Biochemist: The target is bacterial RNA polymerase sigma-70 factor.

Target sequence: MNKQITFIDIVKRHRGILYKVITMYCTNDDDKKDLEQEILIQIWKSLSSYNDSYAITTWLYRISMNVAISHYRKTFKKKVTLYD

Starting minibinder: MPSAKNAGDYLREVVDAAERAKSGQGVSRAELQELLRIVERELRRNRRSPVSSSVRRRRRRRLKVGISILRQVLRQ

A model of the two together, with the target as the first chain:
Amino acid sequence: MNKQITFIDIVKRHRGILYKVITMYCTNDDDKKDLEQEILIQIWKSLSSYNDSYAITTWLYRISMNVAISHYRKTFKKKVTLYD
Amino acid sequence: MPSAKNAGDYLREVVDAAERAKSGQGVSRAELQELLRIVERELRRNRRSPVSSSVRRRRRRRLKVGISILRQVLRQ
Repeated sequence: MNKQITFIDIVKRHRGILYKVITMYCTNDDDKKDLEQEILIQIWKSLSSYNDSYAITTWLYRISMNVAISHYRKTFKKKVTLYD
Repeated sequence: MPSAKNAGDYLREVVDAAERAKSGQGVSRAELQELLRIVERELRRNRRSPVSSSVRRRRRRRLKVGISILRQVLRQ
């Protein structure tokens, strides 16, 4: 059964998952703020397609990790390009 | 560090304000409506911003999501 799950309720309830992933991939505050905003956007965009096939916490972790890994790869590519 | 008034930071401010409003912790609907007006104005300003196309697009995306969140909360 699909229920409308509000974005705010999800983020409020599970903010710790987002922050744990962010601190795994970022050390300075500006990068953390940037990554957090990208994670929030992806959660917002993906919420309408969430279903009950798995727990909300698993879904949030997967989104957060996918965004963080992609963000890290982009940041690494920029550093390599600038140094070369 | 850019302030919250700069486009890149408004999404976090929107989420925080919406959370407090839903929990009854000192943010009124009128304050959310004011924040919505501010973010909508920043979206219009972004079209004329003298930044790179990629920065402008990133700012637009974040502002649009913030507006969508505020409108959803205000409908409730």

Structural biologist: Every structure and binding effect here is computed, not measured.

Biochemist: How does the first mutant, M1L/R12Q/E19Q/R61D, fare?

Structural biologist: It scores below the starting design. In binder helix 1, Gln12 gains hydrogen bonds to target Lys33 and Glu36, but Gln19 loses the salt bridge to target Arg15. In helix 3, Asp61 gives up Arg61's bridge to target Glu38 and its packing against Ile41. The lost charge pairs may outweigh the gains.

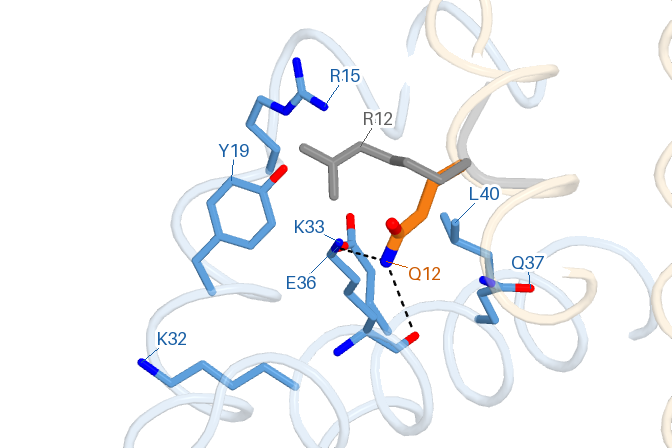
R12Q near target Lys33, Glu36 and Gln37, with the old side chain gray, the new orange and target residues blue. Dashes in these pictures mark polar contacts in a single prediction; some don't hold up in repeat predictions, and the text doesn't count them.

Biochemist: What about M1I/E19R/R58K/Q76N?

Structural biologist: It ranks about level with the start, which stays. Lys58 preserves the bridge to target Asp34. Arg19 still lies against target Ile8 and Lys12 without pairing with Arg15, suggesting that pair is dispensable. The terminal substitutions make no lasting contact.

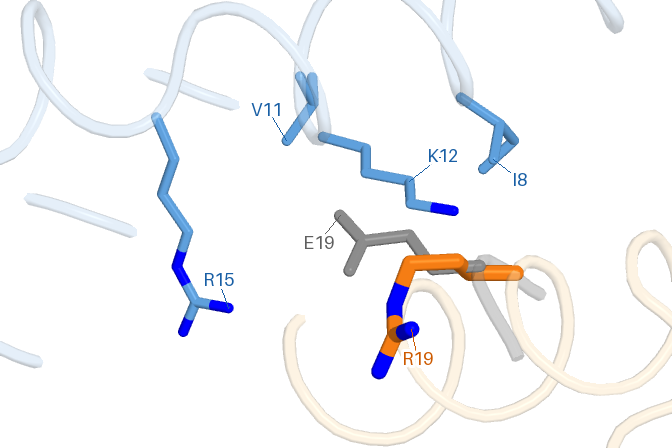
E19R beside target Ile8, Lys12 and Arg15.

Biochemist: And R12I/R61S/R62E/V65D?

Structural biologist: This is a far poorer predicted binder, with no reliable docking. Arg61 and Arg62 paired with the target's acidic Asp34/Glu38 patch, while Val65 covered its Ile41 and Trp44. New carboxylates would plausibly be repelled by the first site and costly to bury in the second.

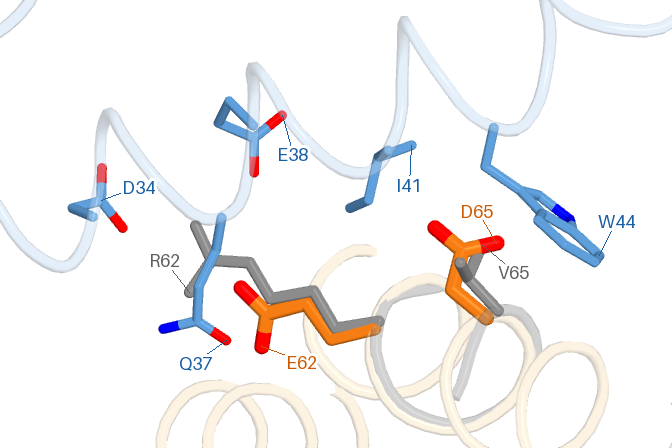
R62E/V65D overlaid on the earlier pose, near target Asp34, Glu38 and Trp44.

Biochemist: Next is K22N/S23E/R61L/Q76T.

Structural biologist: It ranks much lower. Glu23 gains a salt bridge to target Lys12, but Asn22 loses Lys22's hold on target Thr6, Ile8 and Asp9. Leu61 keeps target Ile41 yet cannot pair with Glu38. Binder Val15 and Gln72 also lose their aromatic partners.

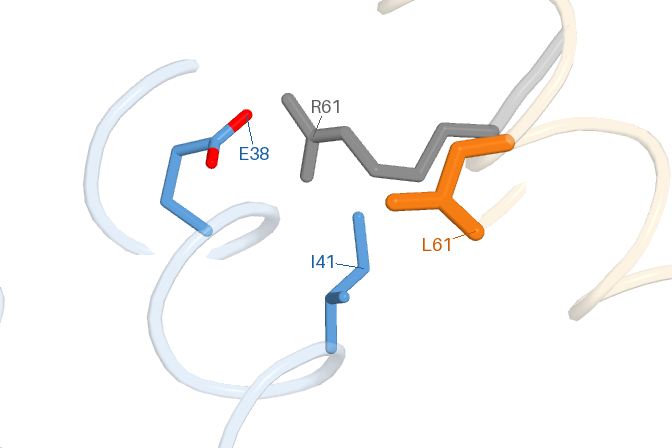
R61L beside target Glu38 and Ile41.

Biochemist: What does L11T/E19Y/I69K do?

Structural biologist: It is expected to reduce affinity sharply, and its placement is uncertain. Leu11 rested on target Gln37 and Ile41, and Ile69 on Phe7 and Trp44. A small polar residue and a charged one probably cover these largely greasy surfaces poorly.

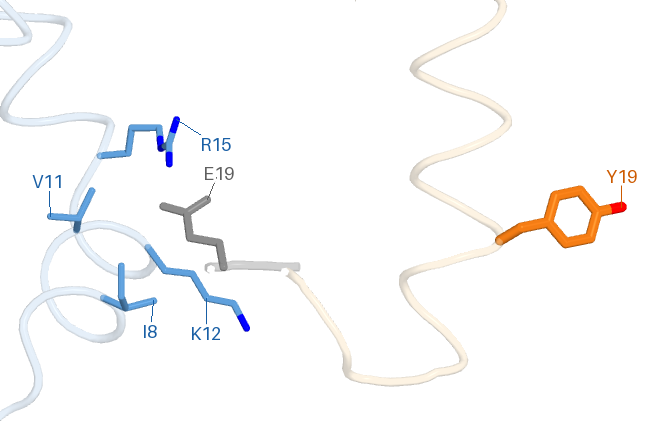
E19Y overlaid on the earlier pose, near target Ile8, Lys12 and Arg15.

Biochemist: How about A18W/R62N/I69F?

Structural biologist: It scores far below the start, without a dependable complex. Asn62 lacks the charge that engaged target Asp34 and Glu38. The aromatic rings may also crowd the sites where Ala18 met target Ile8 and Ile69 met Phe7 and Trp44.

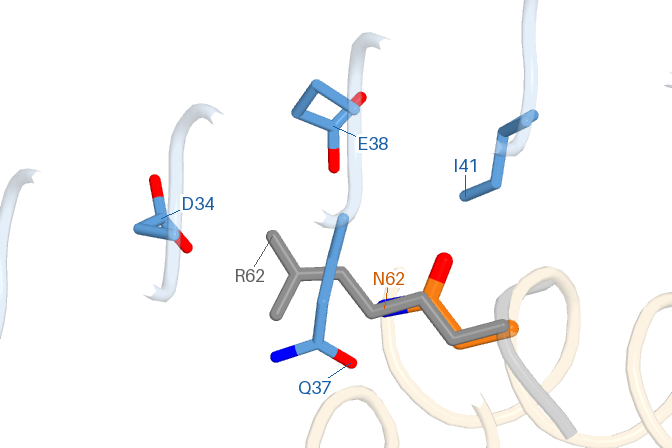
R62N overlaid on the earlier pose, near target Asp34 and Glu38.

Biochemist: And E19M/S68E/Q72A?

Structural biologist: This is expected to be a stronger binder and becomes the best design so far. Met19 lies against target Ile8 and Lys12, trading the Arg15 bridge for a nonpolar side chain. Glu68 keeps serine's packing on target Trp44 and adds a hydrogen bond, while Ala72 contacts Gln4 instead of Trp44. Any of these could contribute.

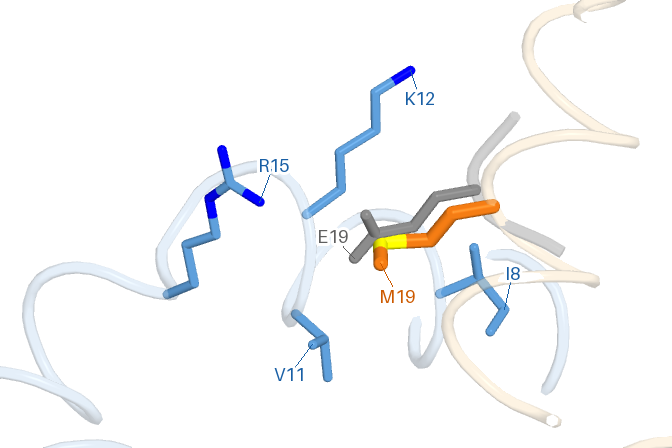
E19M beside target Ile8, Lys12 and Arg15.

Biochemist: On that background, what about L11Y/K22R/R61Y/Q76I?

Structural biologist: It ranks far lower, with no trustworthy binding position. Tyr61 cannot form the bridge to target Glu38, and Tyr11 may be too bulky where leucine nestled among target Gln37, Leu40 and Ile41.

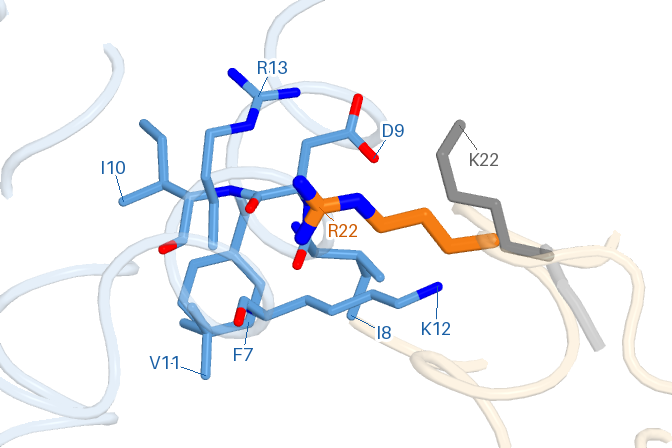
K22R overlaid on the earlier pose, near target Ile8 and Asp9.

Biochemist: Then R12Y/A18N/M19I/I69R?

Structural biologist: A much weaker binder is expected, and the docking is unresolved. Tyr12 removes the salt bridge Arg12 now makes with target Glu36. Asn18 and Arg69 put polar groups where nonpolar ones met target Ile8, Phe7 and Trp44, probably a poor exchange.

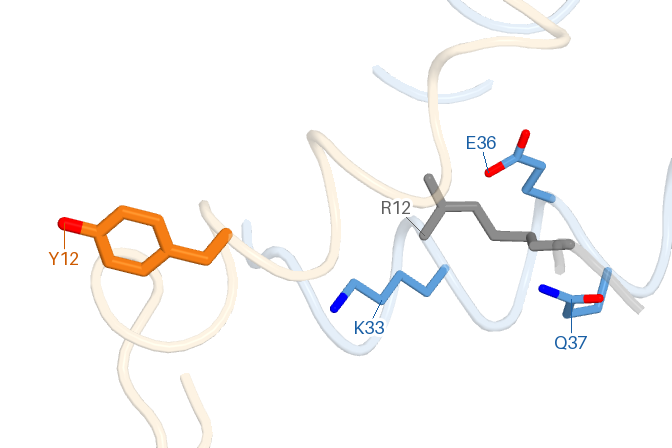
R12Y overlaid on the earlier pose, near target Lys33, Glu36 and Gln37.

Biochemist: What happens with G8S/R12L/R62L/E68L?

Structural biologist: It scores well below the best design so far and finds no convincing placement. The leucines cannot reproduce the bridges to target Glu36, Asp34 and Glu38, or the hydrogen bond to Trp44. Ser8 adds bulk where glycine's backbone bonded to target Gln37.

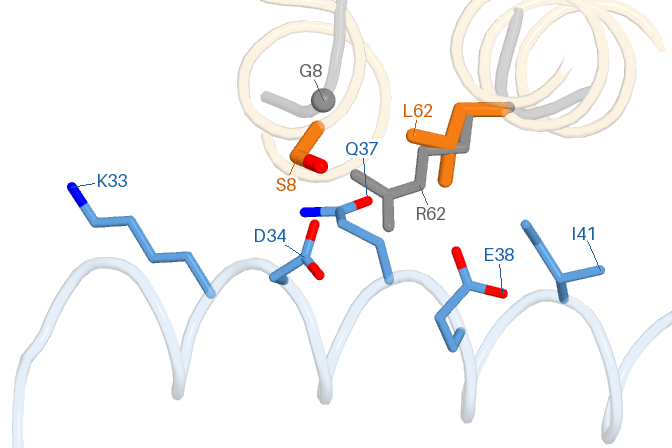
R62L/G8S overlaid on the earlier pose, near target Asp34, Gln37 and Glu38.

Biochemist: And M19D/E68Y/Q76E?

Structural biologist: Affinity is expected to fall steeply, with the binding geometry in doubt. Short, charged aspartate probably cannot replace methionine against target Ile8 and Lys12. Tyr68 removes the carboxylate beside target Trp44, and Glu76 brings charge to where glutamine touched target Ile5.

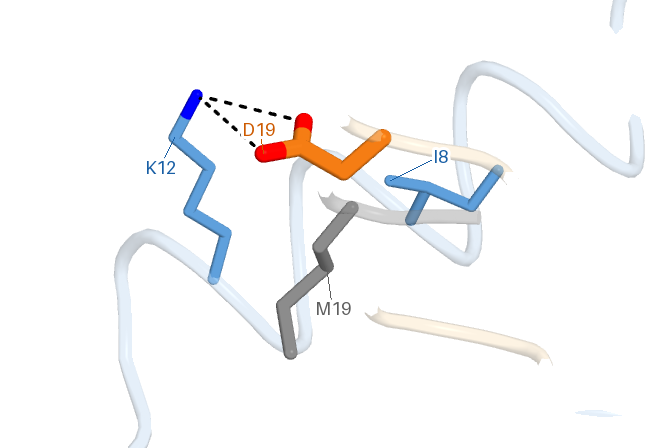
M19D overlaid on the earlier pose, near target Ile8 and Lys12.

Biochemist: How does A18L/R61Q/I69T compare?

Structural biologist: It is a far poorer predicted binder. Leu18 still touches target Ile8, and Thr69 still meets Phe7 and Trp44, but Gln61 swaps the Glu38 bridge for contact with Ile41. Binder Gly8, Met19 and Lys22 also lose contacts, perhaps because the larger Leu18 displaces helix 1.

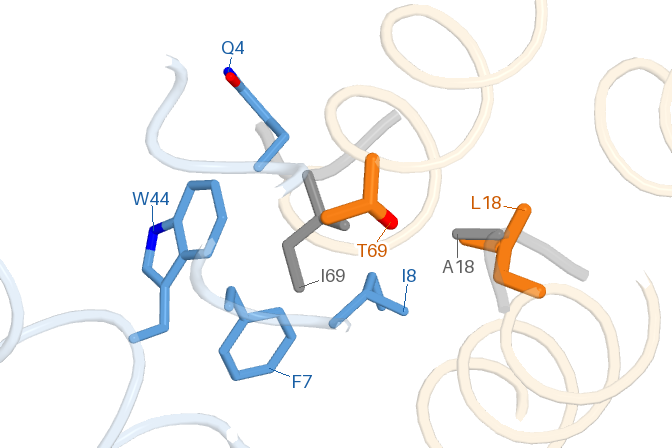
I69T/A18L beside target Phe7, Ile8 and Trp44.

Biochemist: What about K22M/R58E/R62F?

Structural biologist: It ranks much lower, and no credible complex emerges. Met22 cannot pair with target Asp9, nor Phe62 with Asp34 and Glu38. Arg58 only grazed that acidic patch, but glutamate there could be repelled.

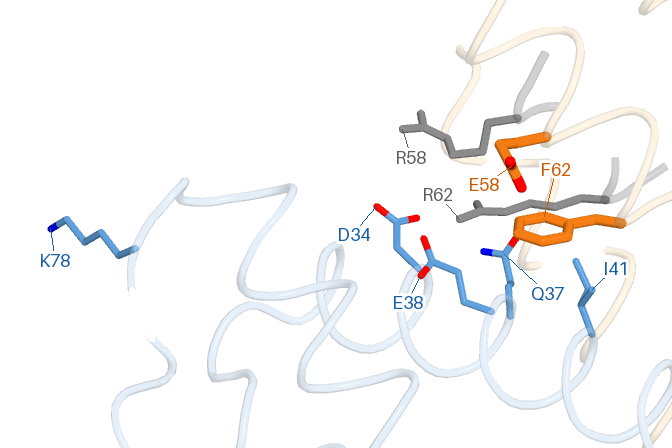
R62F/R58E overlaid on the earlier pose, near target Asp34 and Glu38.

Biochemist: And A21Q/S23A/Q33R/R59N?

Structural biologist: It scores above the best design so far and replaces it. Binder positions 21, 33 and 59 have no persistent target contact before or after, and Ala23 loses serine's hydrogen bond to target Lys12. Binder Val15 gains target Leu40 while Arg62 and Gln76 lose contacts, so the interface does not readily explain the improvement.

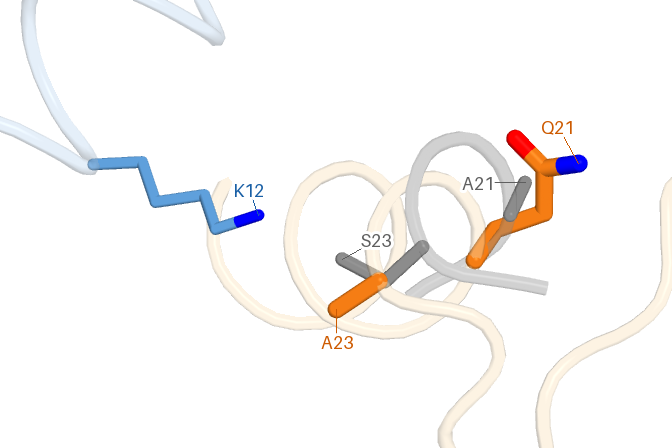
S23A/A21Q shown with target Lys12.

Biochemist: From there, what does D9Q/V15T/K22R do?

Structural biologist: It is expected to reduce affinity and is not kept. Gln9 removes a like-charge approach to target Asp34, but polar Thr15 only brushes Phe7 and Leu40, where valine packed. Arg22 keeps the bridge to target Asp9 but loses the Thr6 hydrogen bond. Either loss could matter.

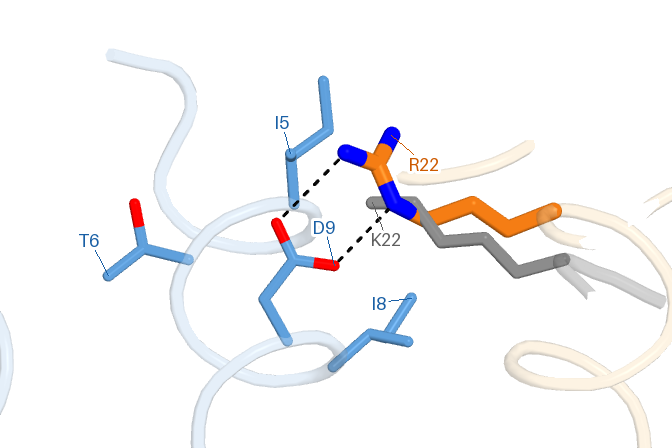
K22R beside target Thr6, Ile8 and Asp9.

Biochemist: What of D9Y/R61Q/E68D?

Structural biologist: This one ranks lower. Tyr9 replaces the charge near target Asp34 and leans on Lys33. However, Gln61 loses the bridge to target Glu38, and Asp68, apparently too short, touches Trp44 without hydrogen bonding.

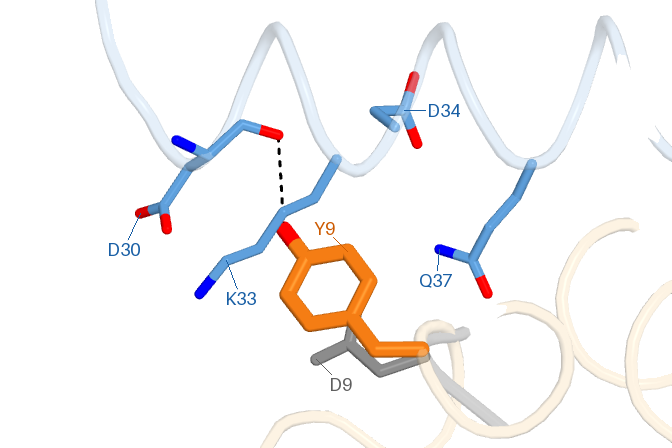
D9Y beside target Lys33 and Asp34.

Biochemist: And L11G/R12M/A18V/M19T?

Structural biologist: It is expected to be a far weaker binder, with no reliable orientation. Gly11 removes the side chain covering target Gln37 and Ile41 and may loosen the helix. Met12 cannot bridge to target Glu36, and Thr19 probably falls short of methionine's reach across Ile8, Val11 and Lys12.

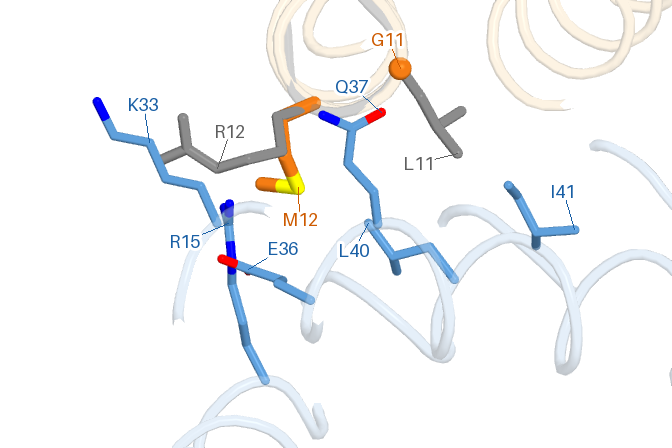
R12M/L11G overlaid on the earlier pose, near target Glu36, Gln37 and Ile41.

Biochemist: Which design is best overall?

Structural biologist: The one combining E19M/S68E/Q72A with A21Q/S23A/Q33R/R59N. It ranks far higher than the start and has a confidently predicted interface.

Final sequence: MPSAKNAGDYLREVVDAAMRQKAGQGVSRAELRELLRIVERELRRNRRSPVSSSVRRRNRRRLKVGIEILRAVLRQ

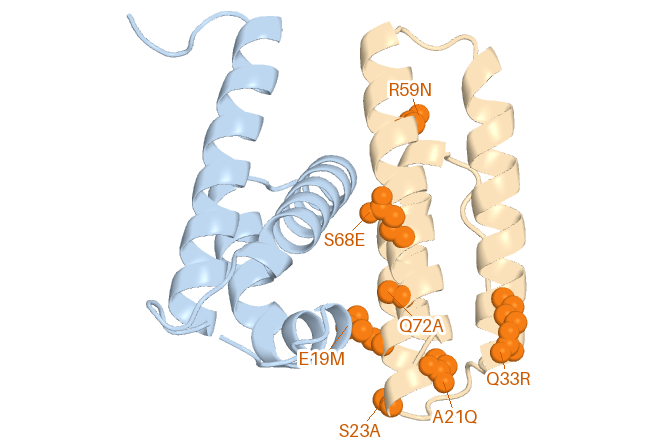
The final complex, with the target pale blue, the binder pale orange and side chains changed from the start as orange spheres.

Biochemist: So what does this target want from a binder?

Structural biologist: The predictions favor nonpolar packing flanked by matched charges. Binder Leu11, Val15, Ala18, Met19, Val65 and Ile69 cover target Phe7, Ile8, Leu40, Ile41 and Trp44. Positive side chains meet the target's acids: Arg12 with Glu36, Lys22 with Asp9, Arg61 with Glu38, and Arg62 with Asp34 and Glu38. Binder Gly8 offers a backbone hydrogen bond to target Gln37, and Glu68 is long enough to bond to Trp44.

Substitutions always came in groups, so individual effects remain inferences. Still, the predictions argue against neutralizing or reversing those positive charges, enlarging binder positions 11 and 18, or putting polar side chains at 11, 15, 65 and 69.